# Editing a minibinder against a Microbacterium TetR family transcriptional regulator

Target, a TetR family transcriptional regulator from Microbacterium: MASSSDALNAHTESRARIAAYLERPREATSGCRIGRLTADPFVAADEELSASVARYFLDLIGLVADVFEEQGLDGGVARDRATAAVAVIQGGYVLSRATGDEEMMRAAVRGFLGLVDAPQRPEGDS

Starting minibinder: MSRSEIVSRLKAKLKPRYLRLIRAATDSLGGDPDDIEDEIEEALEFSEIVQEMEAEVEEEERRAAR

In silico complex, binder last:
Amino acid sequence: MASSSDALNAHTESRARIAAYLERPREATSGCRIGRLTADPFVAADEELSASVARYFLDLIGLVADVFEEQGLDGGVARDRATAAVAVIQGGYVLSRATGDEEMMRAAVRGFLGLVDAPQRPEGDS
Amino acid sequence: MSRSEIVSRLKAKLKPRYLRLIRAATDSLGGDPDDIEDEIEEALEFSEIVQEMEAEVEEEERRAAR
């Protein structure tokens, strides 16, 4: 009884955390500050700096994947979806900066959430 | 101190600053990174200045080699 209610609450909370992360207000037309570090010539030429940026993104993906696992996804699925979520944010920065339009970020996030929330393909279609 | 030596010293200061900021950003994952993002922006602006100085040094060296 209590454990079933706790599992449903955890699922609802984790979905809300994913949406909050993705929908967080961002200065999207300025680009991702960490992403801009990866393109900085001093960082790109230095193995230690490049490795530090890589660790940032891998840790971020791991944190997002943990939230998807709390939602009930298997670990491999959770990690792939977390990678997609982070990629959507990075792509949103790229598109927003290139066009000067923050709506690009918001549209990318809406598109991703729409796919994640979509029901599975109906059983029995031929 | 030559301008080339100045550029080298500025790059040497930039690396530990970048390492500290990237670590701070990583440690702040899941939290509120506002101060860290502002410091990263300042470091990126500093890096752009150093890149401009380096380009000027390289142009001077090309002219001197003629």
């Amino acid at each position: 009884m209590a454990s079933s209610s706790d599992a449903l609450n955890a699922h609802t909370e984790s979905r809300a955390r994913i949406a909050a992360y993705l929908e967080r207000p961002r200065e999207a037309t300025s680009g991702c500050r960490i992403g801009r570090l990866t393109a900085d010539p001093f960082v790109a030429a230095d193995e230690e700096l490049s490795a530090s940026v890589a660790r940032y993104f891998l840790d971020l993906i791991g944190l997002v994947a943990d939230v998807f696992e709390e939602q009930g996804l298997d670990g491999g699925v959770a990690r792939d979806r977390a990678t997609a979520a982070v990629a959507v944010i990075q792509g949103g920065y790229v598109l927003s900066r290139a066009t000067g339009d923050e709506e690009m970020m918001r549209a990318a996030v809406r598109g991703f959430l729409g796919l994640v929330d979509a029901p599975q393909r109906p059983e029995g279609d031929s | 101190m030559s301008r080339s030596e100045i550029v080298s010293r500025l790059k040497a200061k930039l690396k530990p600053r970048y390492l500290r900021l990237i670590r701070a950003a990583t440690d702040s994952l899941g939290g509120d990174p506002d101060d860290i993002e502002d410091e990263i922006e300042e470091a990126l602006e500093f890096s752009e200045i150093v890149q401009e100085m380096e380009a000027e040094v390289e142009e001077e060296e090309r002219r001197a080699a003629r």

All structures here were generated by modelling, and all effects on binding were predicted from them rather than measured.

## Helix 1 and its neighbours across the interface

The first design, L19F+E37Q+E54I, ranked worse than the start. In the binder's helix 1, F19 kept leucine's contacts with target E48 and L49 and also reached S52. In helix 2, Q37 stayed against target R33 but, lacking a charge, lost the salt bridge, which may have contributed. Position 54 had no lasting target contact with either side chain.

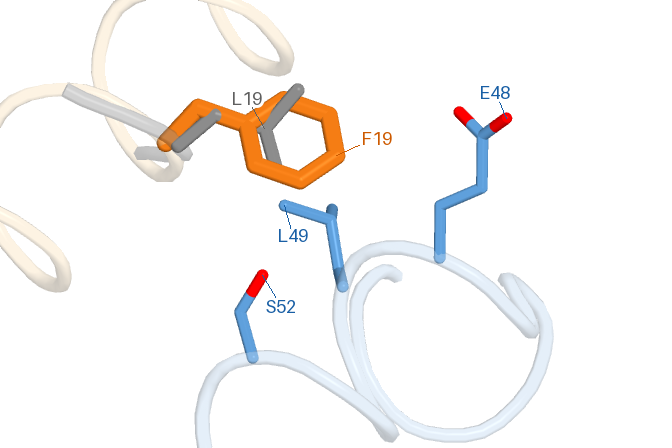
L19F beside target E48, L49 and S52, with the old side chain gray, the new one orange and target residues blue. The close-ups each come from a single predicted structure, whose polar contacts are dashed; the text counts only contacts that most of the models share.

L14P+S47N+Q51M ranked far worse, and could not be placed reliably on the target. Binder L14 had rested on target F42, S47 had hydrogen-bonded to D40, and Q51 had touched P41. Proline disrupts helices, making it a plausible but unproven cause.

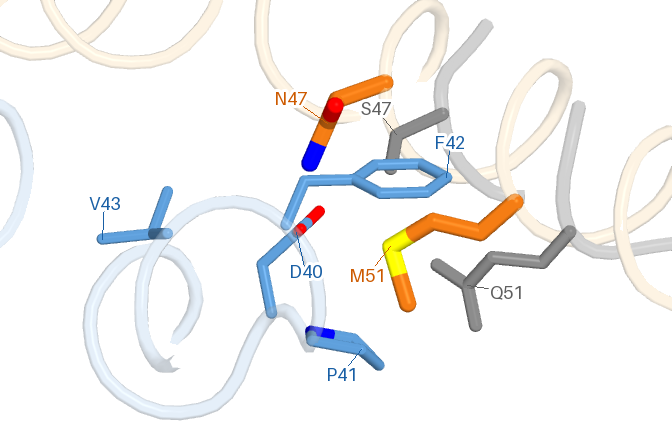
Q51M and S47N overlaid on the earlier pose, near target D40, P41, F42 and V43.

On its own, L19R ranked far worse and left the binding position uncertain. Arginine might seem a good partner for target E48, but the binder's leucine had also covered target L49. This spot probably suits a nonpolar side chain better than a long, charged one.

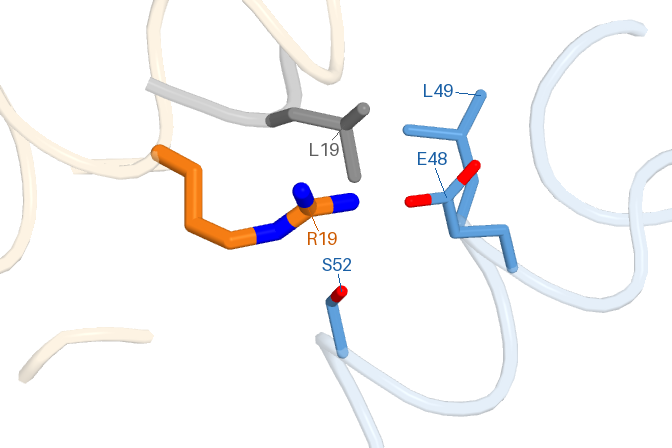
L19R overlaid on the earlier pose, near target E48, L49 and S52.

K11Y+Y18D+E41N also ranked far worse, with no dependable model of the complex. Binder K11 had lain against target F42, and E41 had paired with R33 and R36. Binder Y18 had covered target L37, V43 and L49 while hydrogen-bonding to D40. Aspartate would leave that nonpolar patch uncovered and could repel D40, though its effect was not isolated.

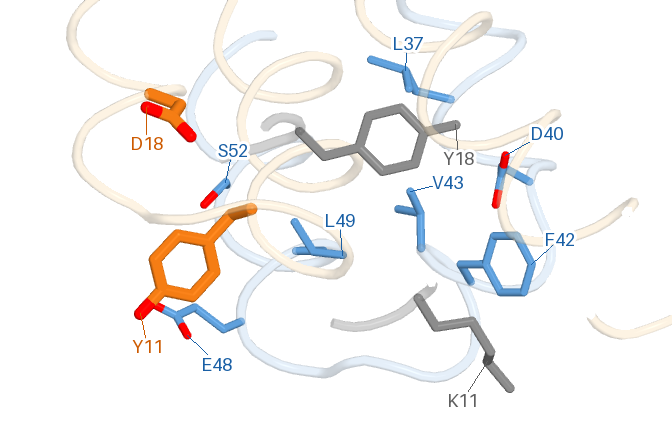
Y18D and K11Y overlaid on the earlier pose, among target L37, D40, F42, V43 and L49.

For K15E+I22L+L29G, the ranking was far worse and the placement again unreliable. Binder K15 had formed salt bridges with target D46 and E48, so reversing its charge could turn attraction into repulsion. The other edits reshaped binder I22, which had faced target L37, S52 and V53, and removed the loop side chain lying on target Y56, D59, L60 and L63.

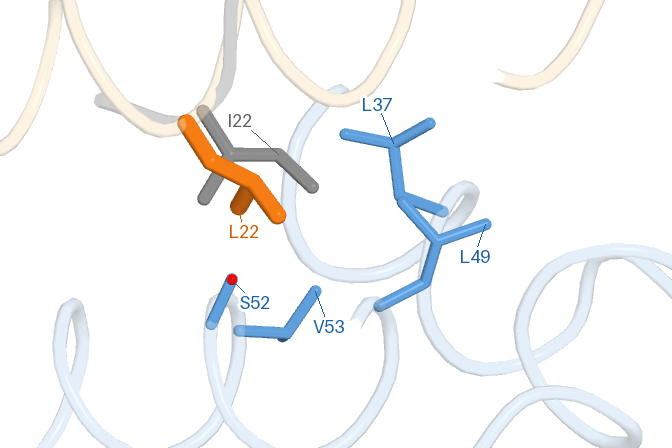
I22L overlaid on the earlier pose, near target L37, L49, S52 and V53.

L14Y+E37Y+S47I ranked far worse, and the binder shifted on the target. Binder Y14 no longer held target F42, Y37 traded the R33 salt bridge for glancing contacts with R24, P25 and R26, and I47 met L37 instead of bonding to D40. Unedited residues suffered too: binder E41 lost its salt bridge to target R36, and L44 left L37.

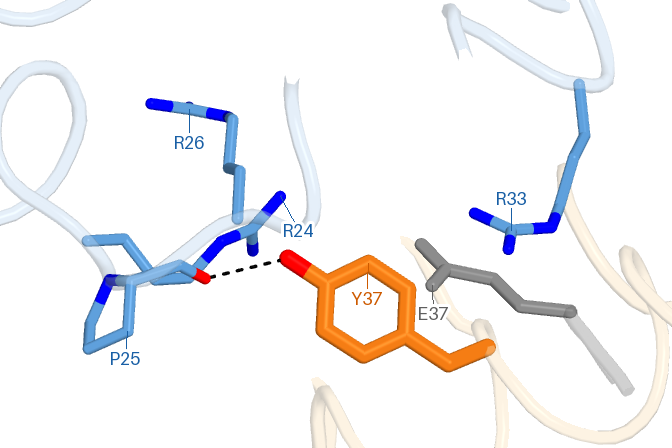
E37Y with target R24, P25, R26 and R33.

The design with L19M+T26V+E54L ranked far worse and gave no trustworthy arrangement. It put a more flexible side chain where binder L19 had met target E48 and L49, and removed the hydroxyl of T26 beside target Y56 and D59. Binder E54 had made no persistent contact, and the cause remained unresolved.

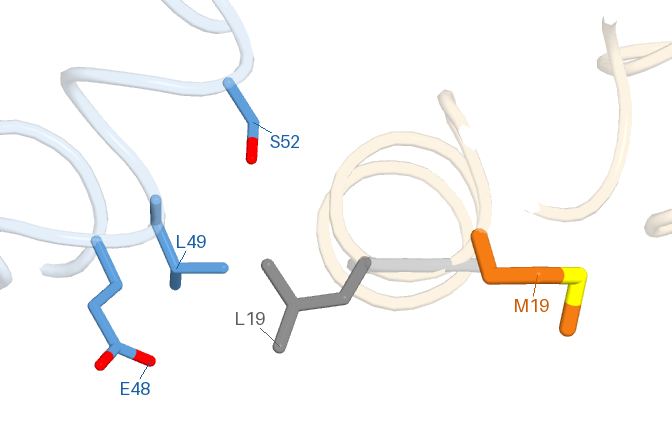
L19M near target E48, L49 and S52.

L14A+I22L+E37D ranked far worse, although most contacts survived. Binder A14 still touched target F42, L22 added I34 to its existing partners, and D37 kept the R33 salt bridge. Binder E48 gained a salt bridge to target R36, while Y18 stopped leaning on D40. These modest changes did not explain so large a drop.

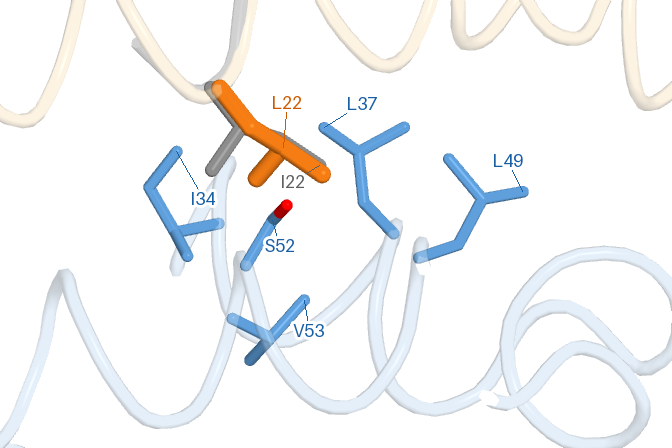
I22L among target I34, L37, L49, S52 and V53.

## The loop and the helix 2 face

L29A ranked about the same as the start, which remained the best design so far. The binder's loop leucine had lain across target Y56, D59, L60 and L63, whereas alanine only grazed L63. Despite its broad footprint, the leucine apparently contributed little.

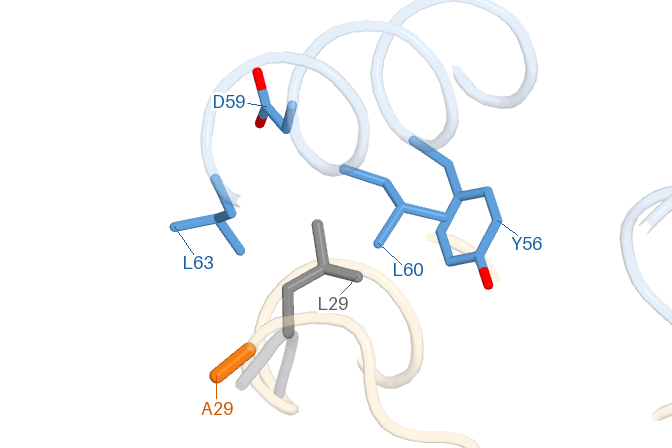
L29A near target Y56, D59, L60 and L63.

E41N likewise left the ranking essentially unchanged and was not kept. The binder's salt bridges to target R33 and R36 gave way to a hydrogen bond with R36. A neutral polar group seemed sufficient here, so this edit alone was unlikely to explain the drop with K11Y+Y18D+E41N.

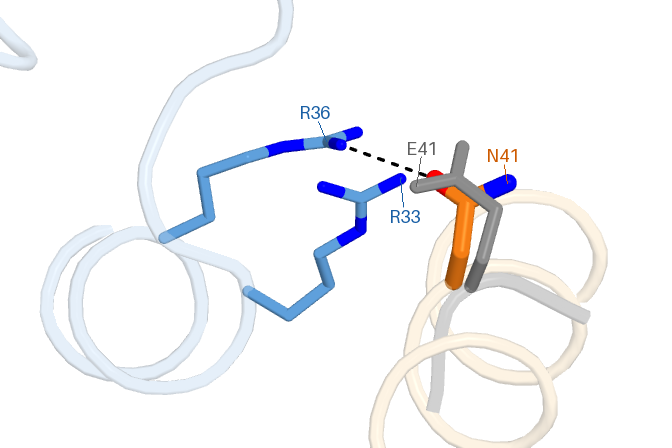
E41N beside target R33 and R36.

R23N+P33K+E54K ranked far worse, with no reliable placement. None of these binder positions, in helix 1, the loop and helix 2 respectively, had held a lasting target contact, so direct contacts offered no explanation. Losing the loop's proline or changing the charge distribution might have acted indirectly.

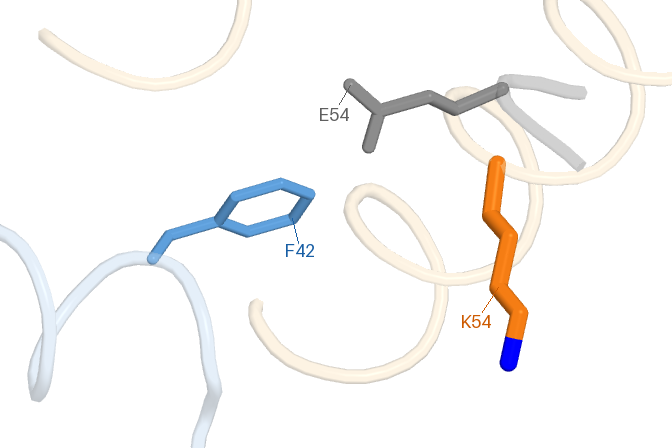
E54K overlaid on the earlier pose, with target F42.

Q51V ranked better and became the best design so far. This helix 2 position touched target P41 both before and after the edit. A compact, nonpolar valine may suit the proline ring better than a flexible, polar glutamine.

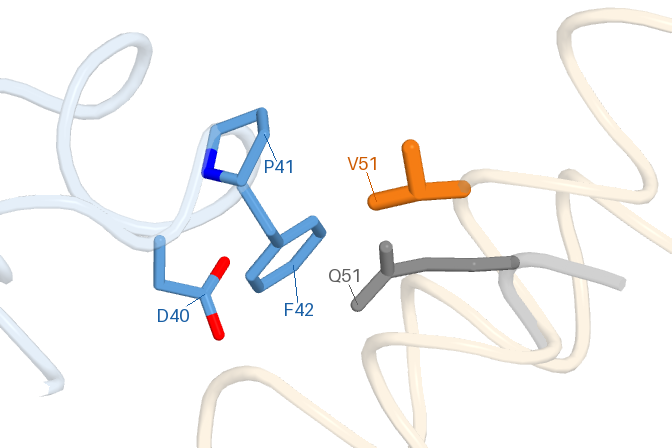
Q51V beside target D40, P41 and F42.

Added to Q51V, I36A+E37A+L44A ranked far worse. Binder A37 lost the salt bridge to target R33, and A44 retained only R36 from leucine's contacts with R33, R36, L37 and D40. Binder I40 also lost target I34, and E41 its pairing with R33. Position 36 had no regular target partner either way. Trimming this face of helix 2 probably removed both packing and charge attraction.

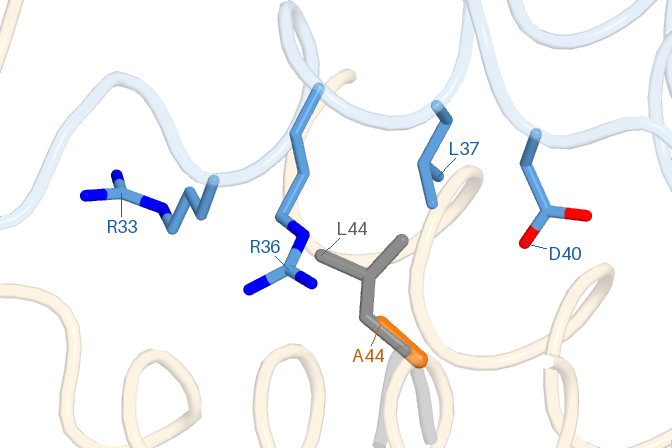
L44A near target R33, R36, L37 and D40.

With L44N as the only new edit, the design ranked worse. The binder's asparagine hydrogen-bonded to target R36 and D40 and still touched L37, while binder A25 lost contact with target I34. The new bonds apparently did not compensate for leucine's nonpolar bulk against L37 and the arginine stems.

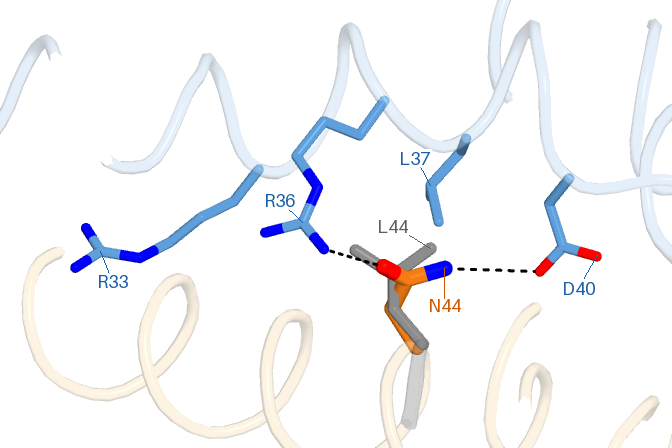
L44N among target R33, R36, L37 and D40.

K11V+E41W+S47V ranked far worse than the best design so far, and its position on the target was uncertain. It shortened the binder side chain on target F42, put a bulky ring where glutamate had met R33 and R36, and removed the hydroxyl bonded to D40. Any of these could have contributed.

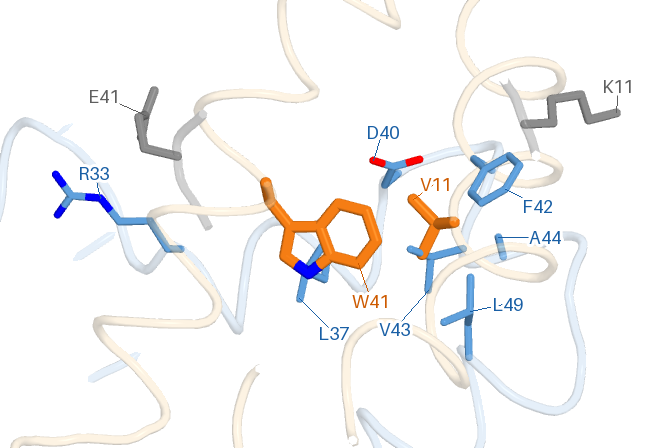
E41W and K11V overlaid on the earlier pose, with target R33, L37, D40 and F42.

## Around target R24 and R33

L29G+G31N+I40L ranked better and was carried forward with Q51V. The edited binder residues gained no partners: G29 only brushed target L63, N31 grazed R24 as glycine had, and L40 kept R33 and I34 but lost L37. Their neighbours did gain: the backbone of binder G30 hydrogen-bonded to target R24, and binder D32 formed a salt bridge with R24 and a hydrogen bond with Y56. The loop may have settled differently, but no single edit could be credited.

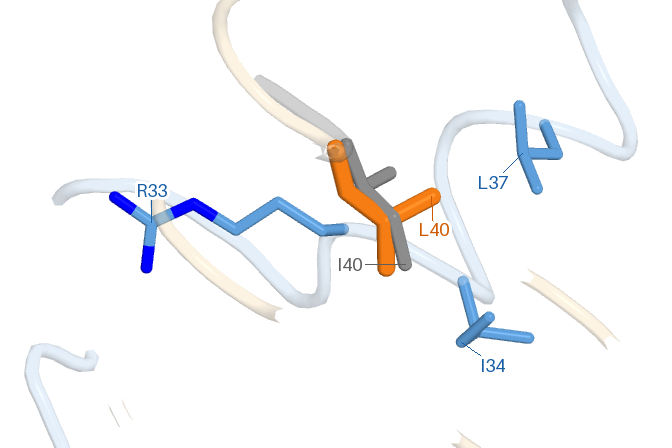
I40L near target R33, I34 and L37.

On that background, D32T+E41N+L44I ranked about the same and was not adopted. Binder T32 lost the links to target R24 and Y56, N41 exchanged its salt bridges for a hydrogen bond to R36, and I44 kept leucine's partners. Meanwhile, binder N31 settled against target R24 and binder E48 paired with target R36. These gains may have offset the losses, or D32's bonds may have mattered little.

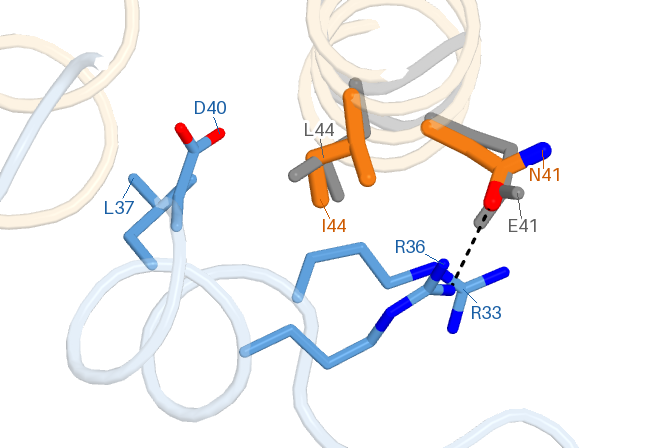
L44I and E41N among target R33, R36, L37 and D40.

## What the target asks of a binder

The best design overall carried L29G+G31N+I40L+Q51V and ranked far better than the start, with a confidently predicted interface.

Its sequence: MSRSEIVSRLKAKLKPRYLRLIRAATDSGGNDPDDIEDELEEALEFSEIVVEMEAEVEEEERRAAR

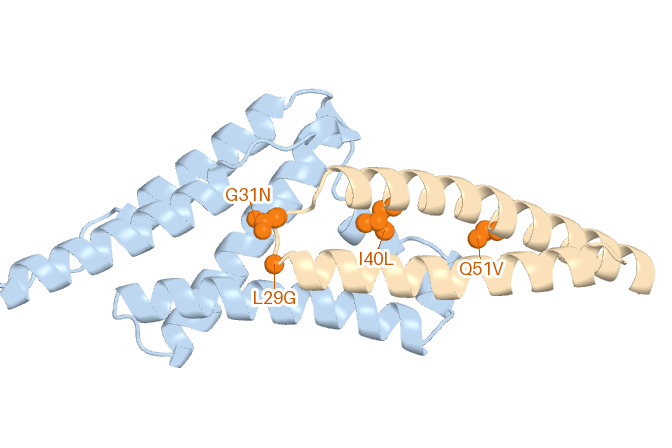
The final complex, with the target pale blue, the binder pale orange and side chains differing from the start as orange spheres.

The predictions favor a nonpolar core with polar partners around it. In the binder's helix 1, Y18, L19 and I22 covered the target surface around L37, V43, L49 and V53, while K11 and L14 rested on F42 and A25 and T26 met Y56. Binder K15 answered the target's acidic D46 and E48, and Y18 and S47 hydrogen-bonded to D40. Of these positions, only 19 was tested alone.

In helix 2, the predictions favor valine at 51 against target P41 and a sizeable aliphatic residue at 44 against L37. Every design that changed binder E37, the partner of target R33, ranked lower, though always alongside other edits. Position 41 accepted glutamate or asparagine. The loop needed no large side chain at 29, and in the best design it engaged target R24 through G30 and D32.

The clearest things to avoid are arginine at binder position 19 and asparagine at 44. Combined edits also cautioned against proline in helix 1, acidic residues at 15 or 18, and losing serine at 47. Extra contacts alone did not guarantee better predicted binding.